Researcher: The target is the bacterial endoribonuclease YbeY: MAVEIRDQQRLVKTDMKRLRKDTEYLLRLLGIHNTEVSILLTNDKKIKDLNRMYRHKNTTTDVLSFPMDKPSDHTEHGEQTLLGDIVINVHMAKRLGSERGWDGHAIMRQLLIHGLLHLAGYDHEKNSYQRRKMYAKENQLLNALSQLD

The starting minibinder is: MTEKEEFAAFLAEMKRESERTGRPATREWRGYTVILMAVYAGDERDYYHKVYDSEGNEVELPQ

This is the structural model for those sequences.
């Protein structure tokens, strides 16, 4: 299991150790093994550029997720897959935390979980049942992470 | 149908395949390899594509 994290912003001090620990734990809870996940921590400008490049939208956003391989429950050979990339706008996460009076770590965890679930194949756009299923899973995982604190 | 219109229709078919499977779609079009991929922004799902020539170089097709 490989979690690669890059911090490409300097406005917000991030806890890289916590982020890695959280990601590895979430992947374990999801039953996802032998995979690579890439996380990029960035700012409004960079994520707006990515949003424009890949979605043709000239706006900022909180998280972008790029799914690649579907997770394998079990592989006999153990060949590592590429689950995908998650891009988190830590500038927006900080603003959301300030606006809502929430802990910034909670916002980061919320965005991380949302991105990971999309990489894992959760698809809330298919119908209302799938949307409720994804939201229920997000809450379960967020609660599990809060128990680690 | 123009080449642009033909390619757009081809991408639309790839998009339907990707929606059905939940995975990137890979197909050949006029000797090019075309990969259609998904991207999520919050709750919104969108698509982008990449094109490779027969030698594996990433190229741009006429828009």
């Amino acid at each position: 299991m490989a979690v690669e994290i890059r911090d490409q912003q300097r406005l917000v001090k991030t806890d890289m150790k916590r982020l890695r620990k959280d990601t590895e734990y979430l992947l374990r809870l999801l039953g996802i093994h032998n995979t690579e996940v890439s996380i990029l921590l960035t700012n409004d400008k960079k994520i707006k550029d990515l949003n424009r490049m890949y979605r043709h939208k000239n706006t900022t956003t909180d998280v972008l997720s790029f799914p690649m391989d579907k997770p394998s429950d079990h592989t006999e050979h153990g060949e590592q897959t590429l689950l995908g990339d998650i891009v988190i706008n830590v500038h927006m996460a900080k603003r959301l935390g300030s606006e809502r009076g929430w802990d910034g770590h909670a916002i980061m965890r919320q965005l991380l979980i949302h991105g990971l679930l999309h990489l894992a194949g959760y698809d809330h756009e298919k119908n209302s049942y799938q949307r409720r299923k994804m939201y229920a899973k997000e809450n379960q995982l967020l609660n599990a992470l809060s128990q680690l604190d | 149908m123009t080449e642009k219109e033909e390619f757009a229709a081809f991408l639309a078919e790839m998009k339907r395949e990707s929606e059905r499977t939940g995975r990137p779609a890979t197909r050949e079009w006029r000797g090019y390899t075309v990969i259609l991929m998904a991207v999520y922004a919050g709750d919104e799902r969108d698509y982008y594509h990449k094109v490779y020539d027969s030698e594996g170089n990433e190229v741009e097709l006429p828009q």

Modeller: Every structure and binding effect here is computed rather than measured.

Researcher: The first candidate is Y40->H. Binder Y40, in strand 2, makes a backbone hydrogen bond with target S65 and rests against P67 and H118. Is the variant predicted to retain less affinity than the starting design?

Modeller: No, predicted affinity is about the same, so the start remains the incumbent. Histidine keeps those contacts, suggesting that another ring can serve here, though binder G42 loses its backbone bond to target V63.

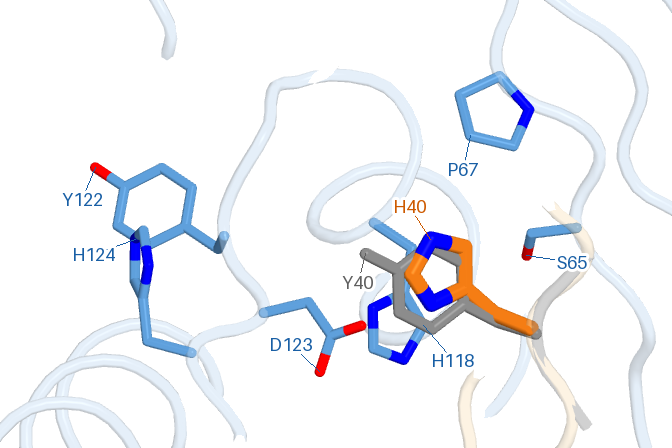
Y40->H beside target S65, P67 and H118, with the old side chain gray, the new one orange and target residues blue. These views use one predicted model apiece and draw its polar contacts as dashes; the description keeps to bonds found in a majority of the models.

Researcher: Binder F10, in helix 1, has no lasting contact with the target. Should F10->L be avoided?

Modeller: No, it boosts predicted binding and enters the incumbent. Leucine makes no lasting contact either, but binder R23 gains a salt bridge to target D73. The effect may be indirect, through how the binder's helix packs.

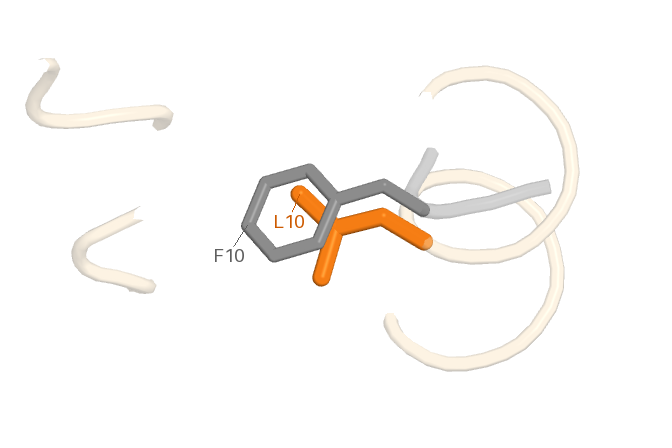
F10->L, with no target residue near enough to draw.

Researcher: Binder loop residue P24 grazes target M68, while V39 in strand 2 lies against target R55 and F66. Is the binder worse than the incumbent after P24->A/V39->E?

Modeller: Yes, it is predicted to bind worse, and in a different pose. A24 meets target M92, and E39 hydrogen-bonds to target T61, H114, H118 and H124. A carboxylate may prefer those histidines to valine's old site, but neither replacement is isolated.

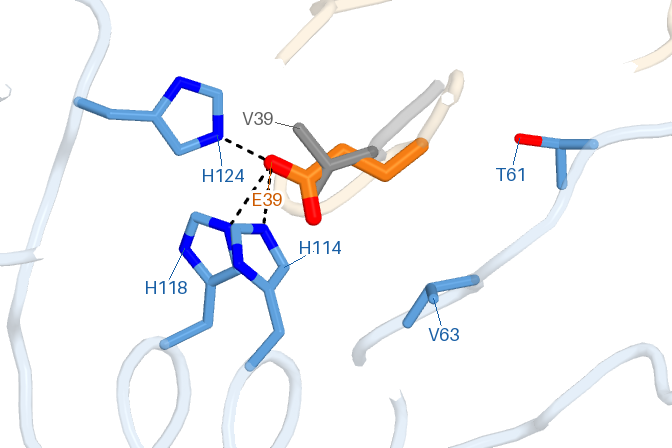
V39->E near target H114, H118 and H124, with the old binder laid onto the new pose.

Researcher: Next is V39->D/A41->S/G42->S/D43->G. Binder V39 and A41 both touch target R55. In the following loop, G42 bonds through its backbone to target V63, H114 and H118, and D43 bonds to target H124. Might this variant bind more poorly?

Modeller: Yes, far poorer binding is expected. No reliable pose emerges, so there are no new contacts to interpret. Losing nonpolar packing while moving the loop's flexible glycine could plausibly disrupt the whole segment.

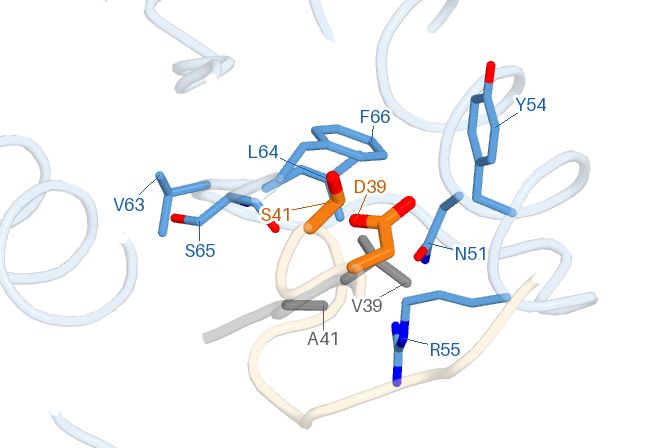
V39->D/A41->S laid onto the earlier pose, near target R55, V63 and F66.

Researcher: Binder R23, in a loop, contacts target K70 and D73, and M37 in strand 2 brushes target M68. Binder Y40 and G42 pair with the target's backbone. True or false: R23->K/M37->Q/Y40->F/G42->P strengthens binding.

Modeller: False; predicted binding gets weaker. Q37 and F40 preserve the old contacts, but K23 lacks the bridge to target D73. P42 trades glycine's bonds for one to target H124, which binder D43 releases. Proline has no backbone NH to donate, making it a suspect, though the replacements cannot be separated.

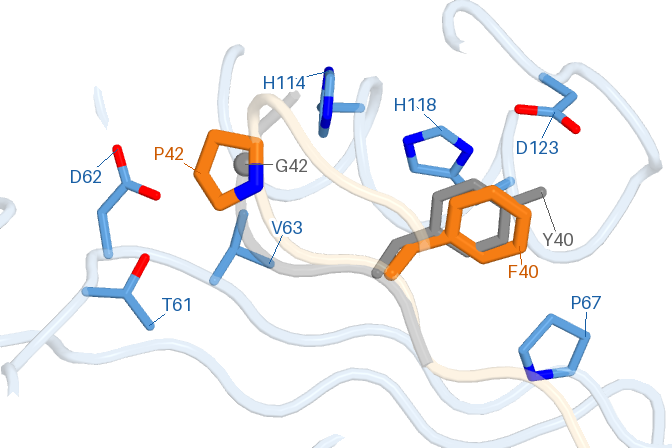
Y40->F/G42->P near target V63, P67, H114 and H118.

Researcher: Then comes G22->T/A41->L/D43->K/E44->W. Binder loop residue G22 skims target K70, A41 touches target R55, D43 holds target H124, and E44 in strand 3 forms a salt bridge with R55. Does this variant retain less affinity?

Modeller: Yes, far less is predicted, and its placement is uncertain. Added bulk near target R55 and the removal of acidic groups could both contribute.

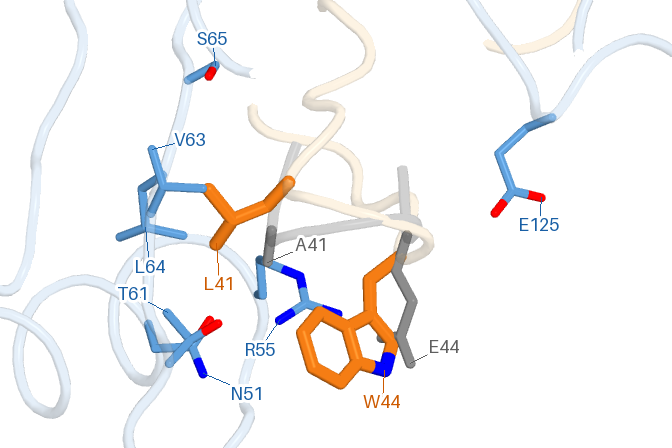
A41->L/E44->W laid onto the earlier pose, near target N51, R55 and T61.

Researcher: Binder R23 lies against target K70 and pairs with D73, while binder K50 in strand 3 only just reaches target Y54. Should R23->V/K50->L be avoided?

Modeller: Yes, modelled binding drops. V23 touches target M68, D69 and K70 but cannot form a salt bridge, and L50 has no stable contact. The new packing apparently fails to compensate, even with binder E44 gaining a bridge to target K57.

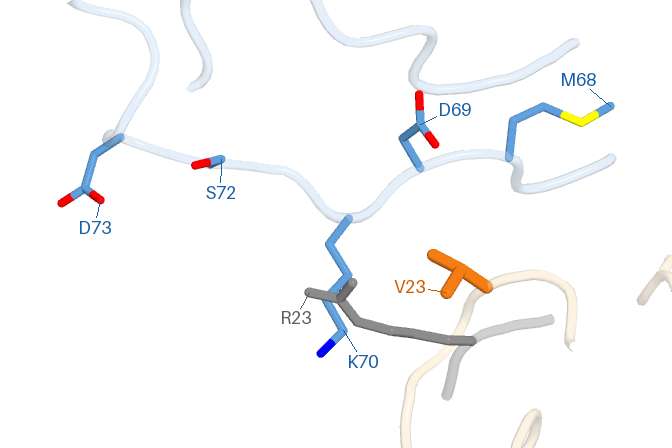
R23->V beside target M68, D69, K70 and D73.

Researcher: Binder A41, in strand 2, sits against target R55. Is the binder worse after A41->R alone?

Modeller: Yes, it is predicted to bind far worse, with no dependable pose. A long, positive side chain probably crowds this spot and repels the target's arginine.

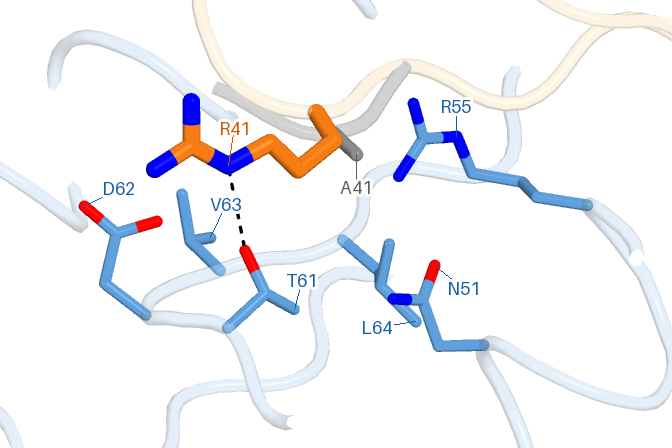
A41->R among target N51, R55, T61 and V63.

Researcher: Binder E19 in helix 1 lightly touches target K126, as binder Y47 in strand 3 does target Y54. Might E19->F/Y47->S be expected to bind more poorly?

Modeller: No; it is expected to bind better, and both replacements join the incumbent. F19 only grazes target H124 and E125, and S47 grazes Y54. Elsewhere, binder R20 gains a backbone bond to target H124 and binder A41 meets target T61, while losses include the bridge to target D73. The interface seems to resettle, but the contacts do not clearly explain the gain.

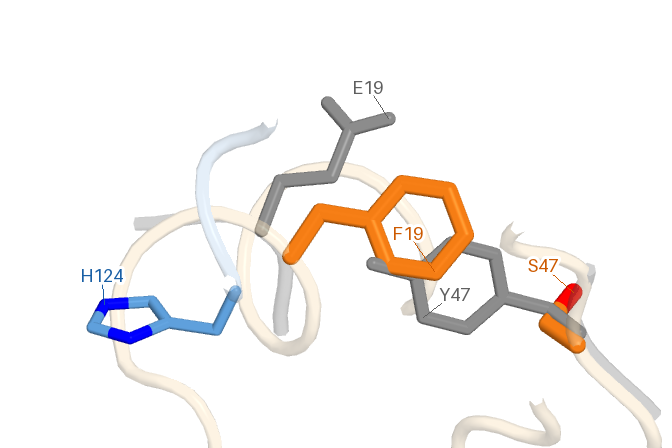
E19->F/Y47->S with target H124.

Researcher: Binder E44 now forms salt bridges with target R55 and K57. True or false: E44->P strengthens binding.

Modeller: False; computed binding gets far weaker, and no trustworthy pose remains. Proline removes the negative charge and restricts the backbone just after the loop, and either could be responsible.

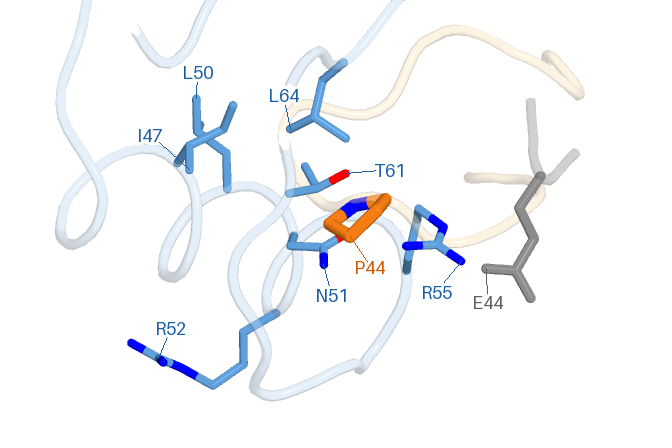
E44->P laid onto the earlier pose, near target N51, R55 and T61.

Researcher: Consider K15->R/G22->N/M37->A/A38->V. Binder K15 in helix 1 and M37 have no persistent target contact. G22 brushes target H124, and A38 in strand 2 brushes target S65, F66 and P67. Does this variant retain less affinity?

Modeller: No, it is predicted to hold more, and becomes the incumbent. N22 nestles against target P67, G121 and H124 and hydrogen-bonds to the backbone of H118. V38 also presses on P67, while R15 and A37 stay out of contact. Filling space around target P67 is a likely reason, though no single replacement can be credited.

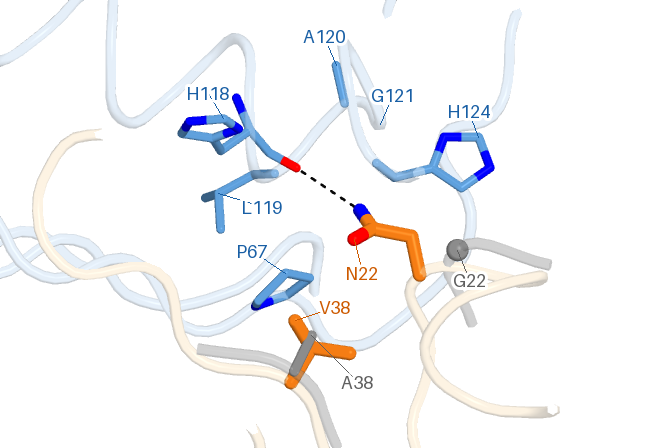
G22->N/A38->V near target P67, H118, G121 and H124.

Researcher: Binder P24 now leans on target M68. Should P24->W be avoided?

Modeller: Yes, predicted binding drops. Tryptophan spreads across target M68 through P71, but binder R23 loses target K70, and binder D43 shifts its hydrogen bond from target H118 to H114. The large ring may displace its neighbours, or the loop may need proline's rigidity.

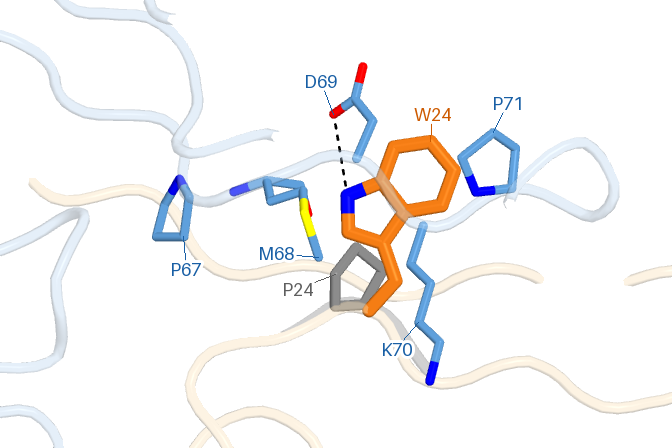
P24->W along target M68, D69, K70 and P71.

Researcher: Binder D46, in strand 3, lies against target R55 and forms a salt bridge with it. Is the binder worse after D46->V?

Modeller: Yes, it binds worse in the prediction. Valine keeps the packing but loses the bridge, which suggests that the charge matters.

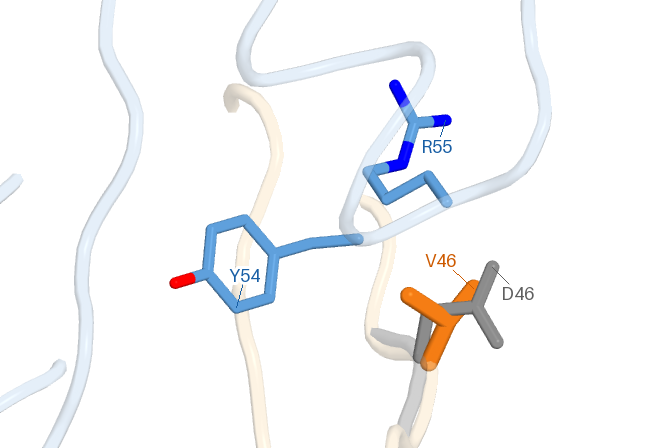
D46->V beside target Y54 and R55.

Researcher: Binder R45, also in strand 3, hydrogen-bonds to the backbone of target H124 and touches K126. Might R45->W bind more poorly?

Modeller: Yes, much poorer binding is expected. Tryptophan still touches K126, but the hydrogen bond is gone. Binder N22 also loses target H124, and binder D43 loses contacts with target H114 and H118, despite some gains elsewhere. Arginine's long, polar reach may hold this region in place.

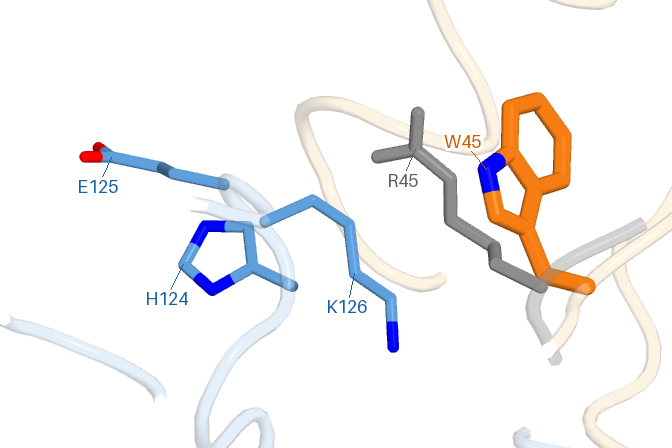
R45->W beside target H124, E125 and K126.

Researcher: Binder F19 grazes target H124, Y40 contacts target S65, P67 and H118, and D46 pairs with target R55. Binder D43 touches target H114, bonds to H118 and bridges to K126, close to the like-charged D123. True or false: F19->Y/Y40->F/D43->I/D46->E strengthens binding.

Modeller: False; modelled binding gets far weaker. Y19 makes no steady contact and F40 keeps most of tyrosine's, but I43 merely skims target H114, and E46 touches R55 without a salt bridge. The lost polar interactions probably contribute, and position 46 may need aspartate's length as well as its charge.

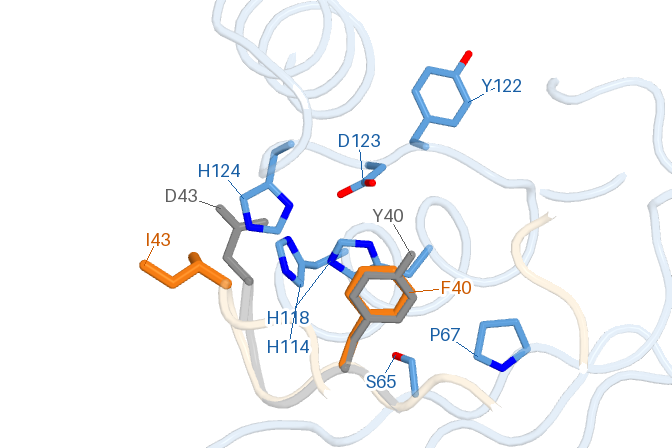
Y40->F/D43->I near target S65, P67, H114 and H118.

Researcher: Binder V39 rests on target R55 and F66, with neighbouring Y40 on target S65, P67 and H118. Does V39->S/Y40->F retain less affinity than the incumbent?

Modeller: Yes, it is predicted to retain far less, with no convincing pose. Since F40 keeps its main contacts in other candidates, I suspect the loss of valine's nonpolar surface, although neither replacement appears alone.

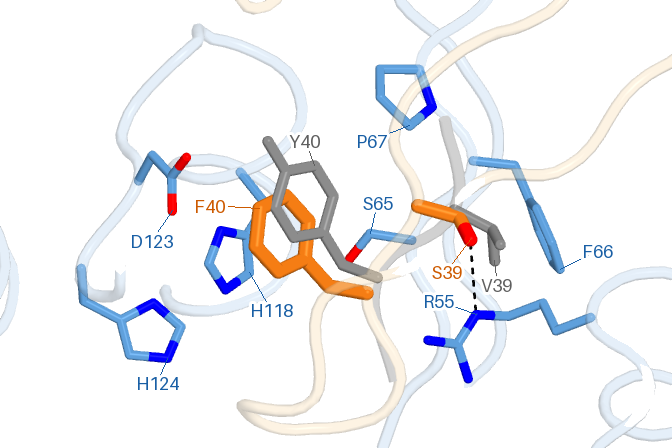
V39->S/Y40->F near target R55, F66, P67 and H118.

Researcher: Back at binder D46, with its salt bridge to target R55, should D46->Y be avoided?

Modeller: Yes, predicted binding drops sharply. Tyrosine touches and hydrogen-bonds to target R55 and K57, but the bridge disappears, and binder N22, V39 and D43 lose contacts. As with valine, a neutral side chain seems a poor substitute, and its bulk may add to the cost.

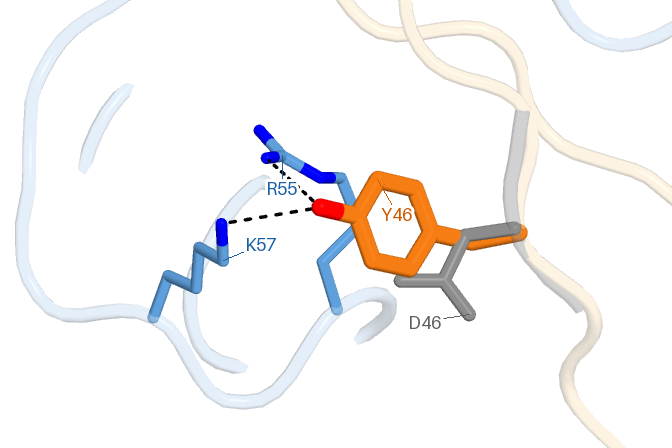
D46->Y beside target R55 and K57.

Researcher: Which design is best overall?

Modeller: The incumbent, carrying F10->L/K15->R/E19->F/G22->N/M37->A/A38->V/Y47->S. It is predicted to bind far better than the start, with a confidently modelled interface: MTEKEEFAALLAEMRRESFRTNRPATREWRGYTVILAVVYAGDERDSYHKVYDSEGNEVELPQ

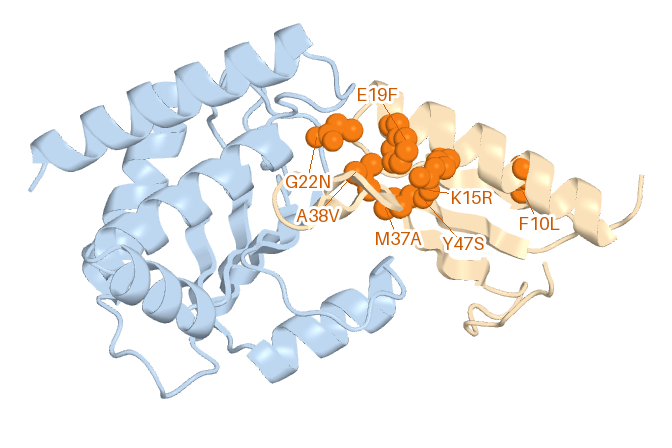
The final complex, with the target pale blue, the binder pale orange and side chains that differ from the start as orange spheres.

Researcher: What does this target want from a binder?

Modeller: The predictions favor backbone pairing from binder Y40 and G42 to target S65 and V63, with a ring at 40, where histidine does about as well as tyrosine. Around target Y54, R55 and F66, they favor nonpolar V39, small A41 and acidic E44 and D46 on the binder, alongside Y48, which is never varied. Polar D43 and R45 on the binder serve the target's histidines and K126.

The predicted gains come from around this core or away from the interface, including a combination that places binder N22 and V38 against target P67. Single replacements argue against arginine at binder position 41, proline at 44, tryptophan at 24 or 45, and neutral residues at 46. Combined replacements caution, less directly, against polar residues at 39 and against replacing G42 or D43.